The nanobody covered a largely hydrophobic surface on its target, a DUF721 domain-containing protein, formed by helices, an adjoining loop and a short strand. The binding effects and structures described here came from prediction, not measurement.

Target sequence: MKNIREILSSRRVFGGIKIENLMILDCVWKKEMKDFSSYCDVHSIEGRILFVKVASSVIRNEMYIKKDEIIKRINKHFNYNFIKDIKFI

Starting nanobody: QVQLQESGGGLVQAGGSLRLSCAASERLSSLLFVGWFRQGPGKEREFAAAIYWSLGIPYYADSVKGRFTISRDNDKNTVYLQMNSLKPDDTAVYYCAAVRPSDYYDLDNGNYWTYWGQGTQVTVSS

This is the structural model for those sequences.
Amino acid sequence: MKNIREILSSRRVFGGIKIENLMILDCVWKKEMKDFSSYCDVHSIEGRILFVKVASSVIRNEMYIKKDEIIKRINKHFNYNFIKDIKFI
Amino acid sequence: QVQLQESGGGLVQAGGSLRLSCAASERLSSLLFVGWFRQGPGKEREFAAAIYWSLGIPYYADSVKGRFTISRDNDKNTVYLQMNSLKPDDTAVYYCAAVRPSDYYDLDNGNYWTYWGQGTQVTVSS
């Protein structure tokens, strides 16, 4: 019988990211990015780079200016710097 | 209880493309992961691609990365596998599979991928 800690500690990873961290990111993104949800969506994650699809070049420029703030707001919910960079596509 | 049905398999020449579909009897949005496994002749079943449903984040096995694209359509309750640049080695039965959040926390079954479709044959000729 595997308990929940055994599942969370399993090597079940997507793109080098533990499933636990995907689930945290899911909650964090919806909480921290609520005001931008109609303008951008998570597209993918590779390593420690989050790829975010944005609705227009105007939104992309605005989000780029806020990139370091967004990274800090996301990472504050982790014990370490989970996201190193965001690429707006 | 969740029934998965694959479609879109068939015969295709090397270099060609196919798009597989998987429809579900229940909302796929209630699932943690939905994805595709494949089993070639004389081989063990292997992972091909999966999508974390809530965020739409995809993940691929190395053997298919760059050639296959997994996607979802929440309104149609369907997951897709677009397979491009197909090779004879891609010949396999392709299975749709899914993991519930509750099953992820329930270890008595010992298996992350709880629901499986019946499979659809993909044959890539040279």

Residues are numbered sequentially along each chain, not by an antibody scheme. Initially, the nanobody's CDR1 rested Leu32 on target Met23 and Phe33 on target Phe14, Ile19 and Leu22. CDR2 reached the target's helical Asp26 and Lys30 and its strand, while CDR3 lay near target Arg12 and Ile19. Each candidate carried substitutions in the nanobody and was compared with the parent sequence, the best design up to that point.

The first candidate, Ser54Gly/Pro58Glu, was predicted to hurt binding. In CDR2, Glu58 gained hydrogen bonds to target His43 and a salt bridge to target Lys53 as the pose shifted. Glycine, however, lacked the hydroxyl with which Ser54 had bonded to target Asp26 and Lys30, a loss that may have outweighed those gains.

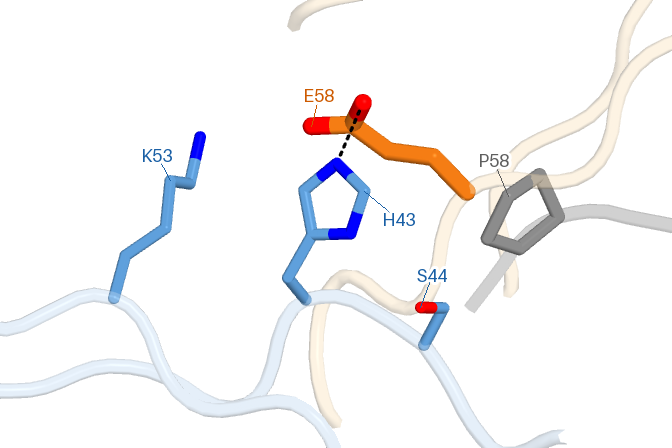
Pro58Glu beside target His43, Ser44 and Lys53, with the old side chain gray, the new one orange and target residues blue. These views use one predicted model apiece and draw its polar contacts as dashes; only those that persist from model to model count as bonds in the text.

The computed affinity of Leu107Phe/Trp113Tyr trailed that of the parent sequence. In CDR3, Phe107 reached target Phe14, where leucine had made no steady contact, but Tyr113 lost tryptophan's faint touch on that ring. The pose shifted, and nanobody Leu32 left target Met23.

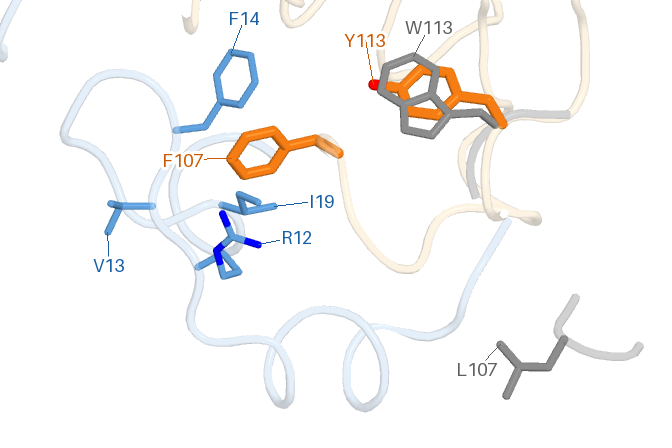
Leu107Phe/Trp113Tyr near target Arg12, Val13, Phe14 and Ile19, with the parent laid onto the new pose.

Ala50Tyr/Leu107Ala was a large predicted regression. No reliable pose emerged. Ala50 in CDR2 had only grazed target Phe14 and Leu107 had no steady partner, so lost contacts explained little, though tyrosine may have been too bulky at 50.

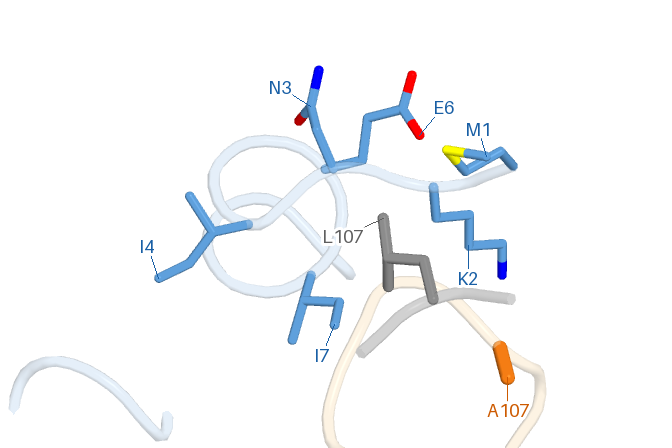
Leu107Ala, laid onto the parent's pose, near target Met1 to Ile4, Glu6 and Ile7.

Under Ser54Ala/Tyr105Ile, modelled binding was severely impaired. The complex could not be placed with confidence. Tyr105 in CDR3 had only brushed target Met23, so the clearer loss was again the serine hydroxyl that bonded to target Asp26 and Lys30.

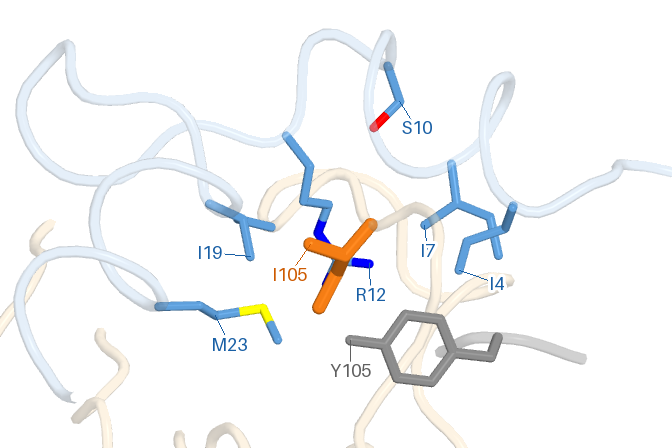
Tyr105Ile, laid onto the parent's pose, near target Ile4, Ile7, Ser10, Arg12, Ile19 and Met23.

Phe33Pro/Tyr59Phe/Leu107Phe seemed, in prediction, to hurt binding badly. It gave no dependable pose. Proline removed the ring that had covered target Phe14, Ile19 and Leu22, and could have distorted CDR1. Tyr59 in CDR2, which had lain against target Phe14 and Gly15, lost only its hydroxyl, a change that could not be judged separately.

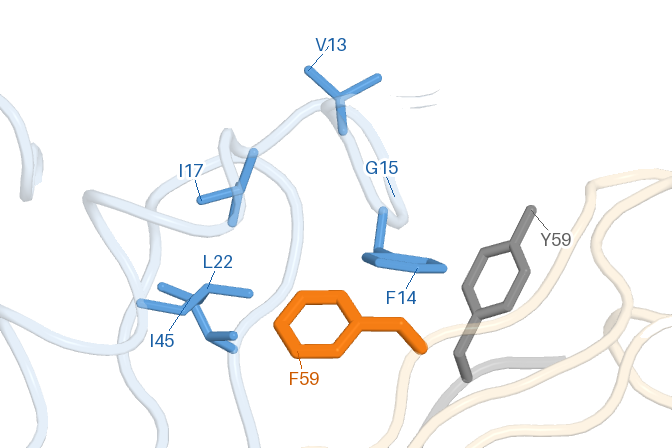
Tyr59Phe among target Val13, Phe14, Gly15, Ile17, Leu22 and Ile45.

Leu55Ser/Leu107Tyr/Trp113Tyr was expected to weaken binding greatly. Its placement was uncertain. Leu55 in CDR2 had lain against target Leu25 and Asp26, a surface that small, polar serine would probably cover poorly. The other two positions had made little contact.

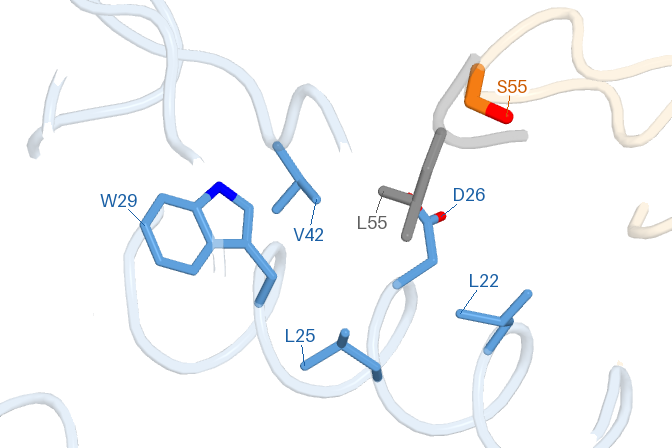
Leu55Ser beside target Leu22, Leu25, Asp26, Trp29 and Val42.

The affinity predicted for Tyr52His/Ser54Asp/Tyr104His fell below that of the parent sequence. Tyr52 in CDR2 had contacted target Met23 and bonded to Asp26, while Tyr104 in CDR3 had covered target Leu8 and Ile19. The nanobody docked differently, with His52 on target Cys27 and His104 on target Phe78 and Asn79. Asp54 found no steady partner, perhaps because target Asp26 repelled it.

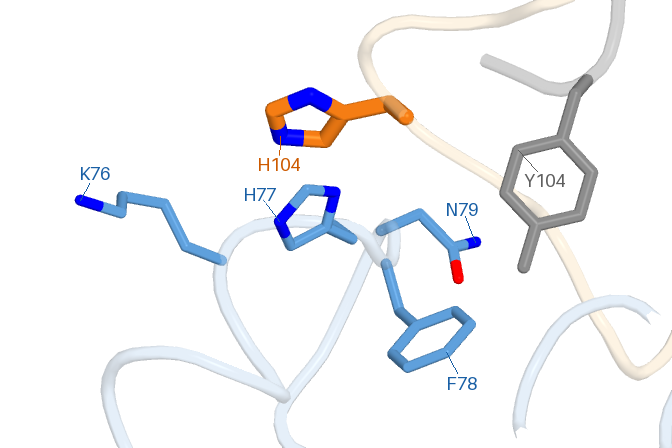
Tyr104His near target Lys76, His77, Phe78 and Asn79, with the parent laid onto the new pose.

Leu55Ser/Tyr105Asp/Trp113Ile marked a steep computed decline. No trustworthy pose was found. Tyr105 and Trp113 had only skimmed the target, so the most evident loss was once more leucine's cover of target Leu25 and Asp26, although it was not tested alone.

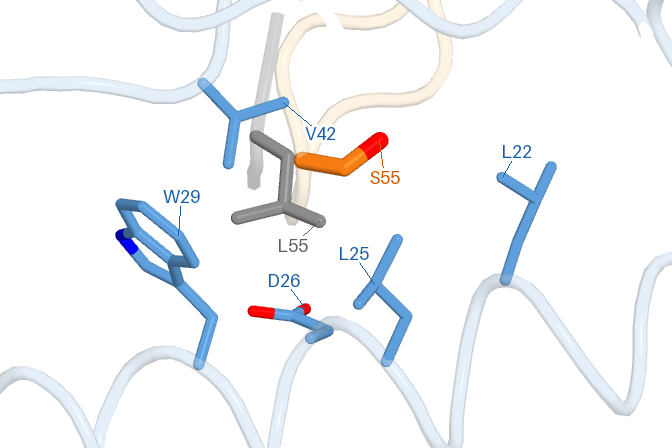
Leu55Ser, laid onto the parent's pose, beside target Leu22, Leu25, Asp26, Trp29 and Val42.

With Tyr59Lys/Tyr112Ile, predicted binding improved. Lys59 kept tyrosine's contacts with target Phe14 and Gly15 and added a hydrogen bond to the backbone of target Ile45, as suits a long hydrocarbon chain with a polar tip. In CDR3, Ile112 loosened tyrosine's contact with target Arg12, while Tyr104 gained a bond to target Glu20. Both substitutions entered the parent sequence.

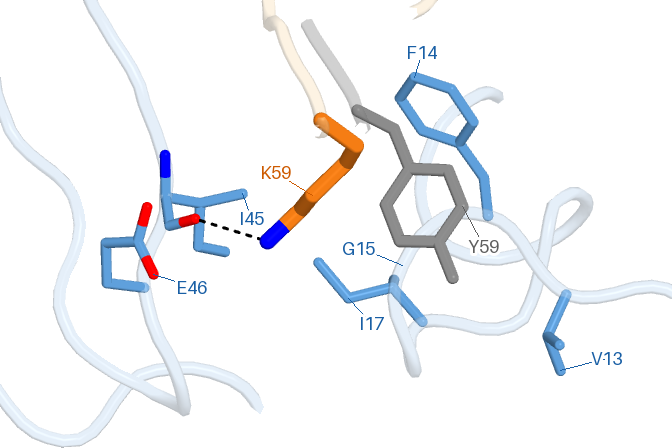
Tyr59Lys among target Val13, Phe14, Gly15, Ile17, Ile45 and Glu46.

Phe33Leu/Ser54Asp looked very damaging to modelled binding. In a different pose, Leu33 met target Cys27 instead of the hydrophobic cluster around Phe14, and Asp54 held no steady contact. A smaller side chain at 33 and an acid facing target Asp26 could each have disfavored the original fit.

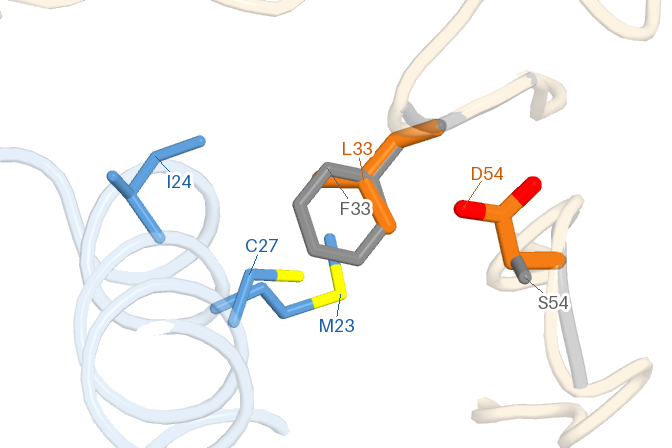
Phe33Leu/Ser54Asp with target Met23, Ile24 and Cys27, the parent laid onto the new pose.

Pro58Val/Leu107Ser was predicted to reduce binding. Unlike proline, which had rested on target Ser44, valine had a backbone NH, and it formed a backbone hydrogen bond with target His43. Ser107 traded leucine's contact with target Arg5 for a backbone bond to target Arg12. Nanobody Lys59, however, lost its bond to target Ile45. As with Glu58, bonding to the strand came with no net gain.

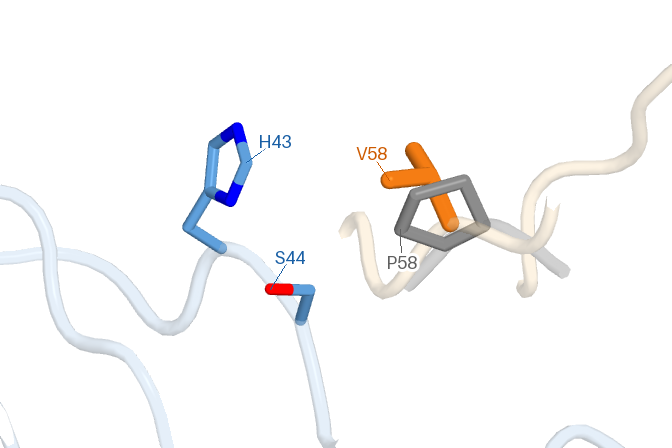
Pro58Val beside target His43 and Ser44.

The modelled affinity of Tyr52Lys/Lys59Arg/Tyr104Leu lagged far behind the parent sequence. Lys52 formed salt bridges with target Asp26 and Asp41, but in a different pose. Arg59 moved from target Phe14 to Ile19, and Leu104 lay on target Cys27, having lost tyrosine's contacts with target Arg12, Ile19, Glu20 and Met23. Charge pairing apparently could not make up for the lost aromatic packing.

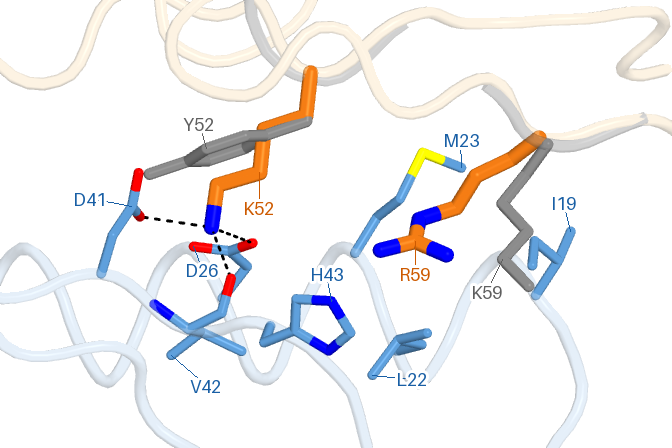
Tyr52Lys/Lys59Arg with target Ile19, Leu22, Met23, Asp26, Asp41, Val42 and His43, the parent laid onto the new pose.

Ile57Val/Lys59Thr brought essentially no predicted change. In CDR2, the shorter Val57 kept target Ile45 and traded Val42 and Ser44 for Phe14. Thr59 stayed on target Phe14 and bonded to the backbone of Val13 instead of Ile45. The shifted pose cost nanobody Ser54 its bond to target Lys30 but brought nanobody Leu55 onto target Leu22 and Ile45. Gains and losses seemed to cancel, and the parent sequence was kept.

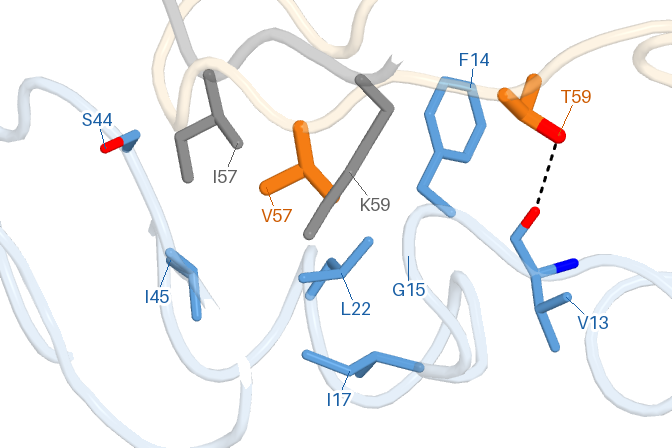
Ile57Val/Lys59Thr among target Val13, Phe14, Gly15, Ile17, Leu22, Ser44 and Ile45.

Computed binding under Ser54Leu/Lys59Ser was strongly impaired. Leu54 found hydrophobic partners in target Leu25, Trp29 and Val42 but gave up serine's hydrogen bonds, and Ser59 retained only target Phe14. As the pose shifted, nanobody Tyr52 lost its bond to target Asp26 and nanobody Leu55 also left that residue, possibly leaving the acid poorly satisfied.

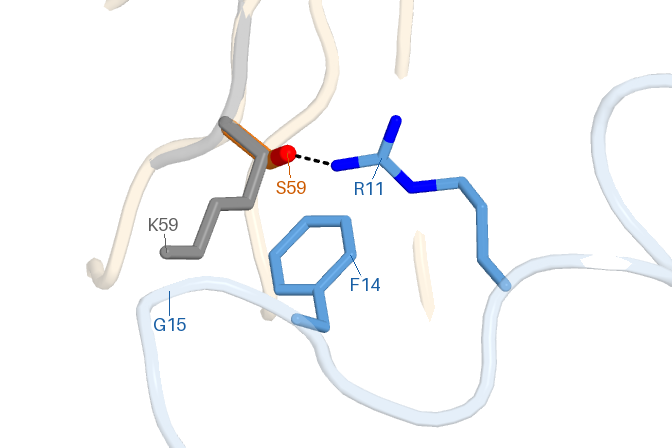
Lys59Ser near target Arg11, Phe14 and Gly15, with the parent laid onto the new pose.

Leu32Tyr/Ala50Val/Tyr52Arg appeared far weaker in prediction. No convincing pose was obtained. Leu32 had lain on target Met23, Ala50 on Phe14, and Tyr52 on Leu22 and Asp26. Extra bulk at 32 and 50, or a charge at 52, may have disrupted this close packing.

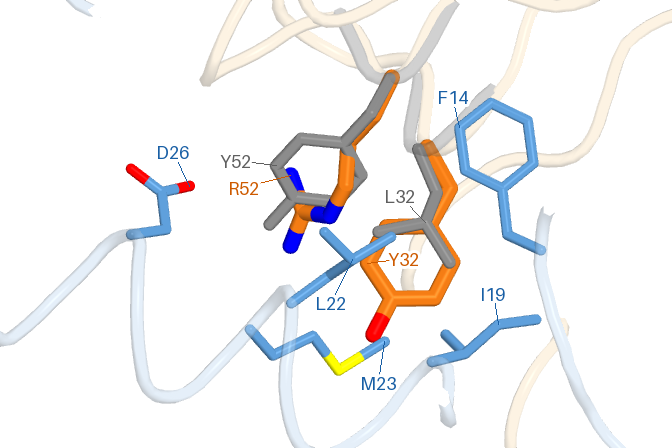
Tyr52Arg and Leu32Tyr, laid onto the parent's pose, near target Phe14, Ile19, Leu22, Met23 and Asp26.

Tyr52Phe/Lys59Phe/Asp106Tyr was predicted to help binding. Phe52 gave up the hydrogen bond to target Asp26 but packed against Leu22, Met23 and Asp26, suggesting that the ring mattered more than the hydroxyl. Phe59 exchanged lysine's backbone bond for nonpolar contact with target Phe14, Leu22 and Ile45. Nanobody Trp113 and framework Phe47 also closed on target Phe14 as Ala50 left it. Tyr106 in CDR3 had no steady partner, where aspartate had grazed target Arg12. All three were carried forward, and the earlier failure involving Phe59 now seemed attributable to its companion substitutions.

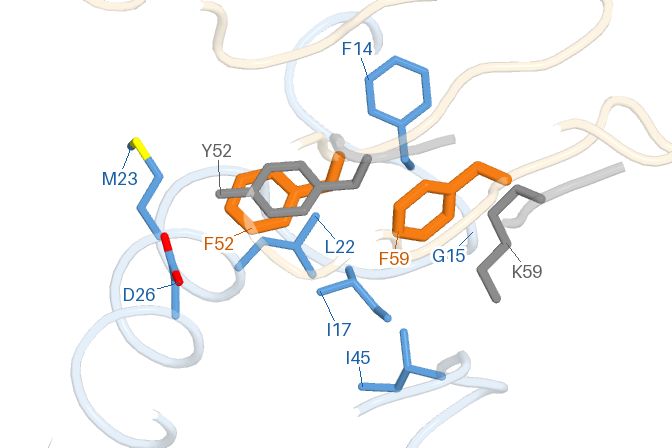
Lys59Phe and Tyr52Phe among target Phe14, Gly15, Ile17, Leu22, Met23, Asp26 and Ile45.

The expected affinity of Phe33Tyr/Gly110Asp fell far short of the parent sequence. Tyr33 kept target Phe14 and Ile19 but lost Leu22, while Asp110 in CDR3, like glycine, hardly met the target. These small contact changes did not explain so large a drop. A hydroxyl in a nonpolar site or the loss of glycine's flexibility might have contributed.

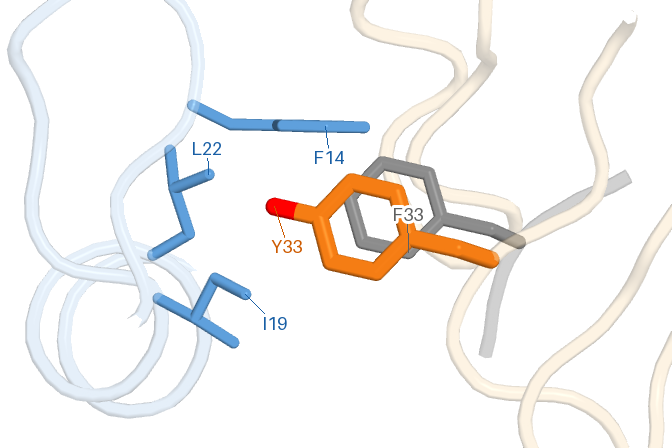
Phe33Tyr against target Phe14, Ile19 and Leu22.

Tyr105Asp/Ile112Tyr was a modelled improvement. Where tyrosine had brushed target Met23, Asp105 formed salt bridges with target Arg11 and Arg12. In the shifted pose, nanobody Tyr106 made a backbone hydrogen bond with target Arg11, Ala50 returned to target Phe14, and Phe59 traded target Ile45 for Ile17. The restored Tyr112 had no steady contact, so charge pairing was the likelier source of the gain, although Asp105 had earlier been part of a failed candidate alongside Ser55 and Ile113. Both substitutions were kept.

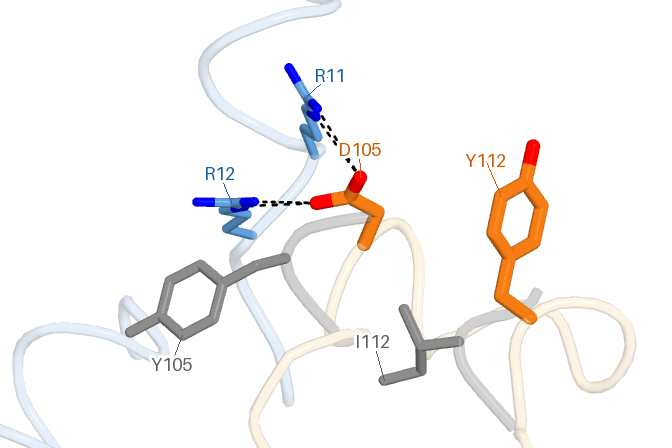
Tyr105Asp/Ile112Tyr with target Arg11 and Arg12, the parent laid onto the new pose.

That candidate was the best overall, with a confidently modelled interface and far better predicted binding than the start, from which it differed by Tyr52Phe/Tyr59Phe/Tyr105Asp/Asp106Tyr.

Final nanobody: QVQLQESGGGLVQAGGSLRLSCAASERLSSLLFVGWFRQGPGKEREFAAAIFWSLGIPFYADSVKGRFTISRDNDKNTVYLQMNSLKPDDTAVYYCAAVRPSDYDYLDNGNYWTYWGQGTQVTVSS

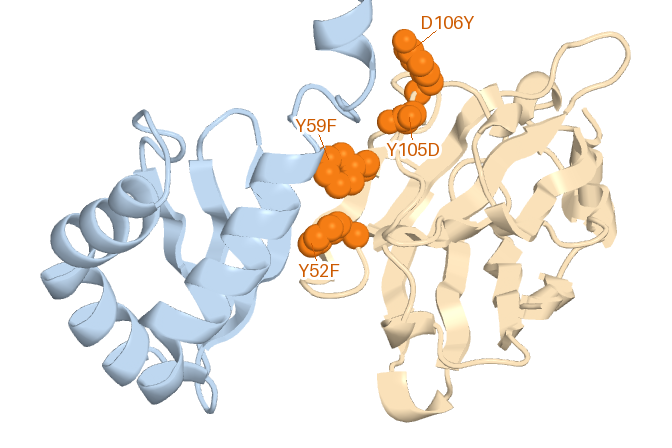
The final complex, with the target pale blue, the nanobody pale orange and side chains that differ from the start as orange spheres.

Because substitutions always came in groups, the lessons for single positions remain inferences. The predictions favored a nonpolar, aromatic core over target Phe14, Ile19, Leu22 and Met23, built on nanobody Phe33, Phe52, Phe59 and Tyr104 and supported by Leu32, Phe47, a small Ala50, Leu107 and Trp113. They favored aliphatic side chains at 55 and 57 toward target Leu25, Val42 and Ile45, with Pro58 beside the strand. At the polar edges, they favored the small hydroxyl of Ser54 for target Asp26 and Lys30, and an acid at 105 for target Arg11 and Arg12, with Tyr106 bonding along the target backbone.

Position 59 was comparatively tolerant. The changes to avoid, on these predictions, were replacing Phe33 or Ser54, putting serine at 55, histidine or a positive charge at 52, or more bulk at 50, and removing the tyrosine at 104. New polar bonds accompanied predicted gains only when the hydrophobic core stayed in place.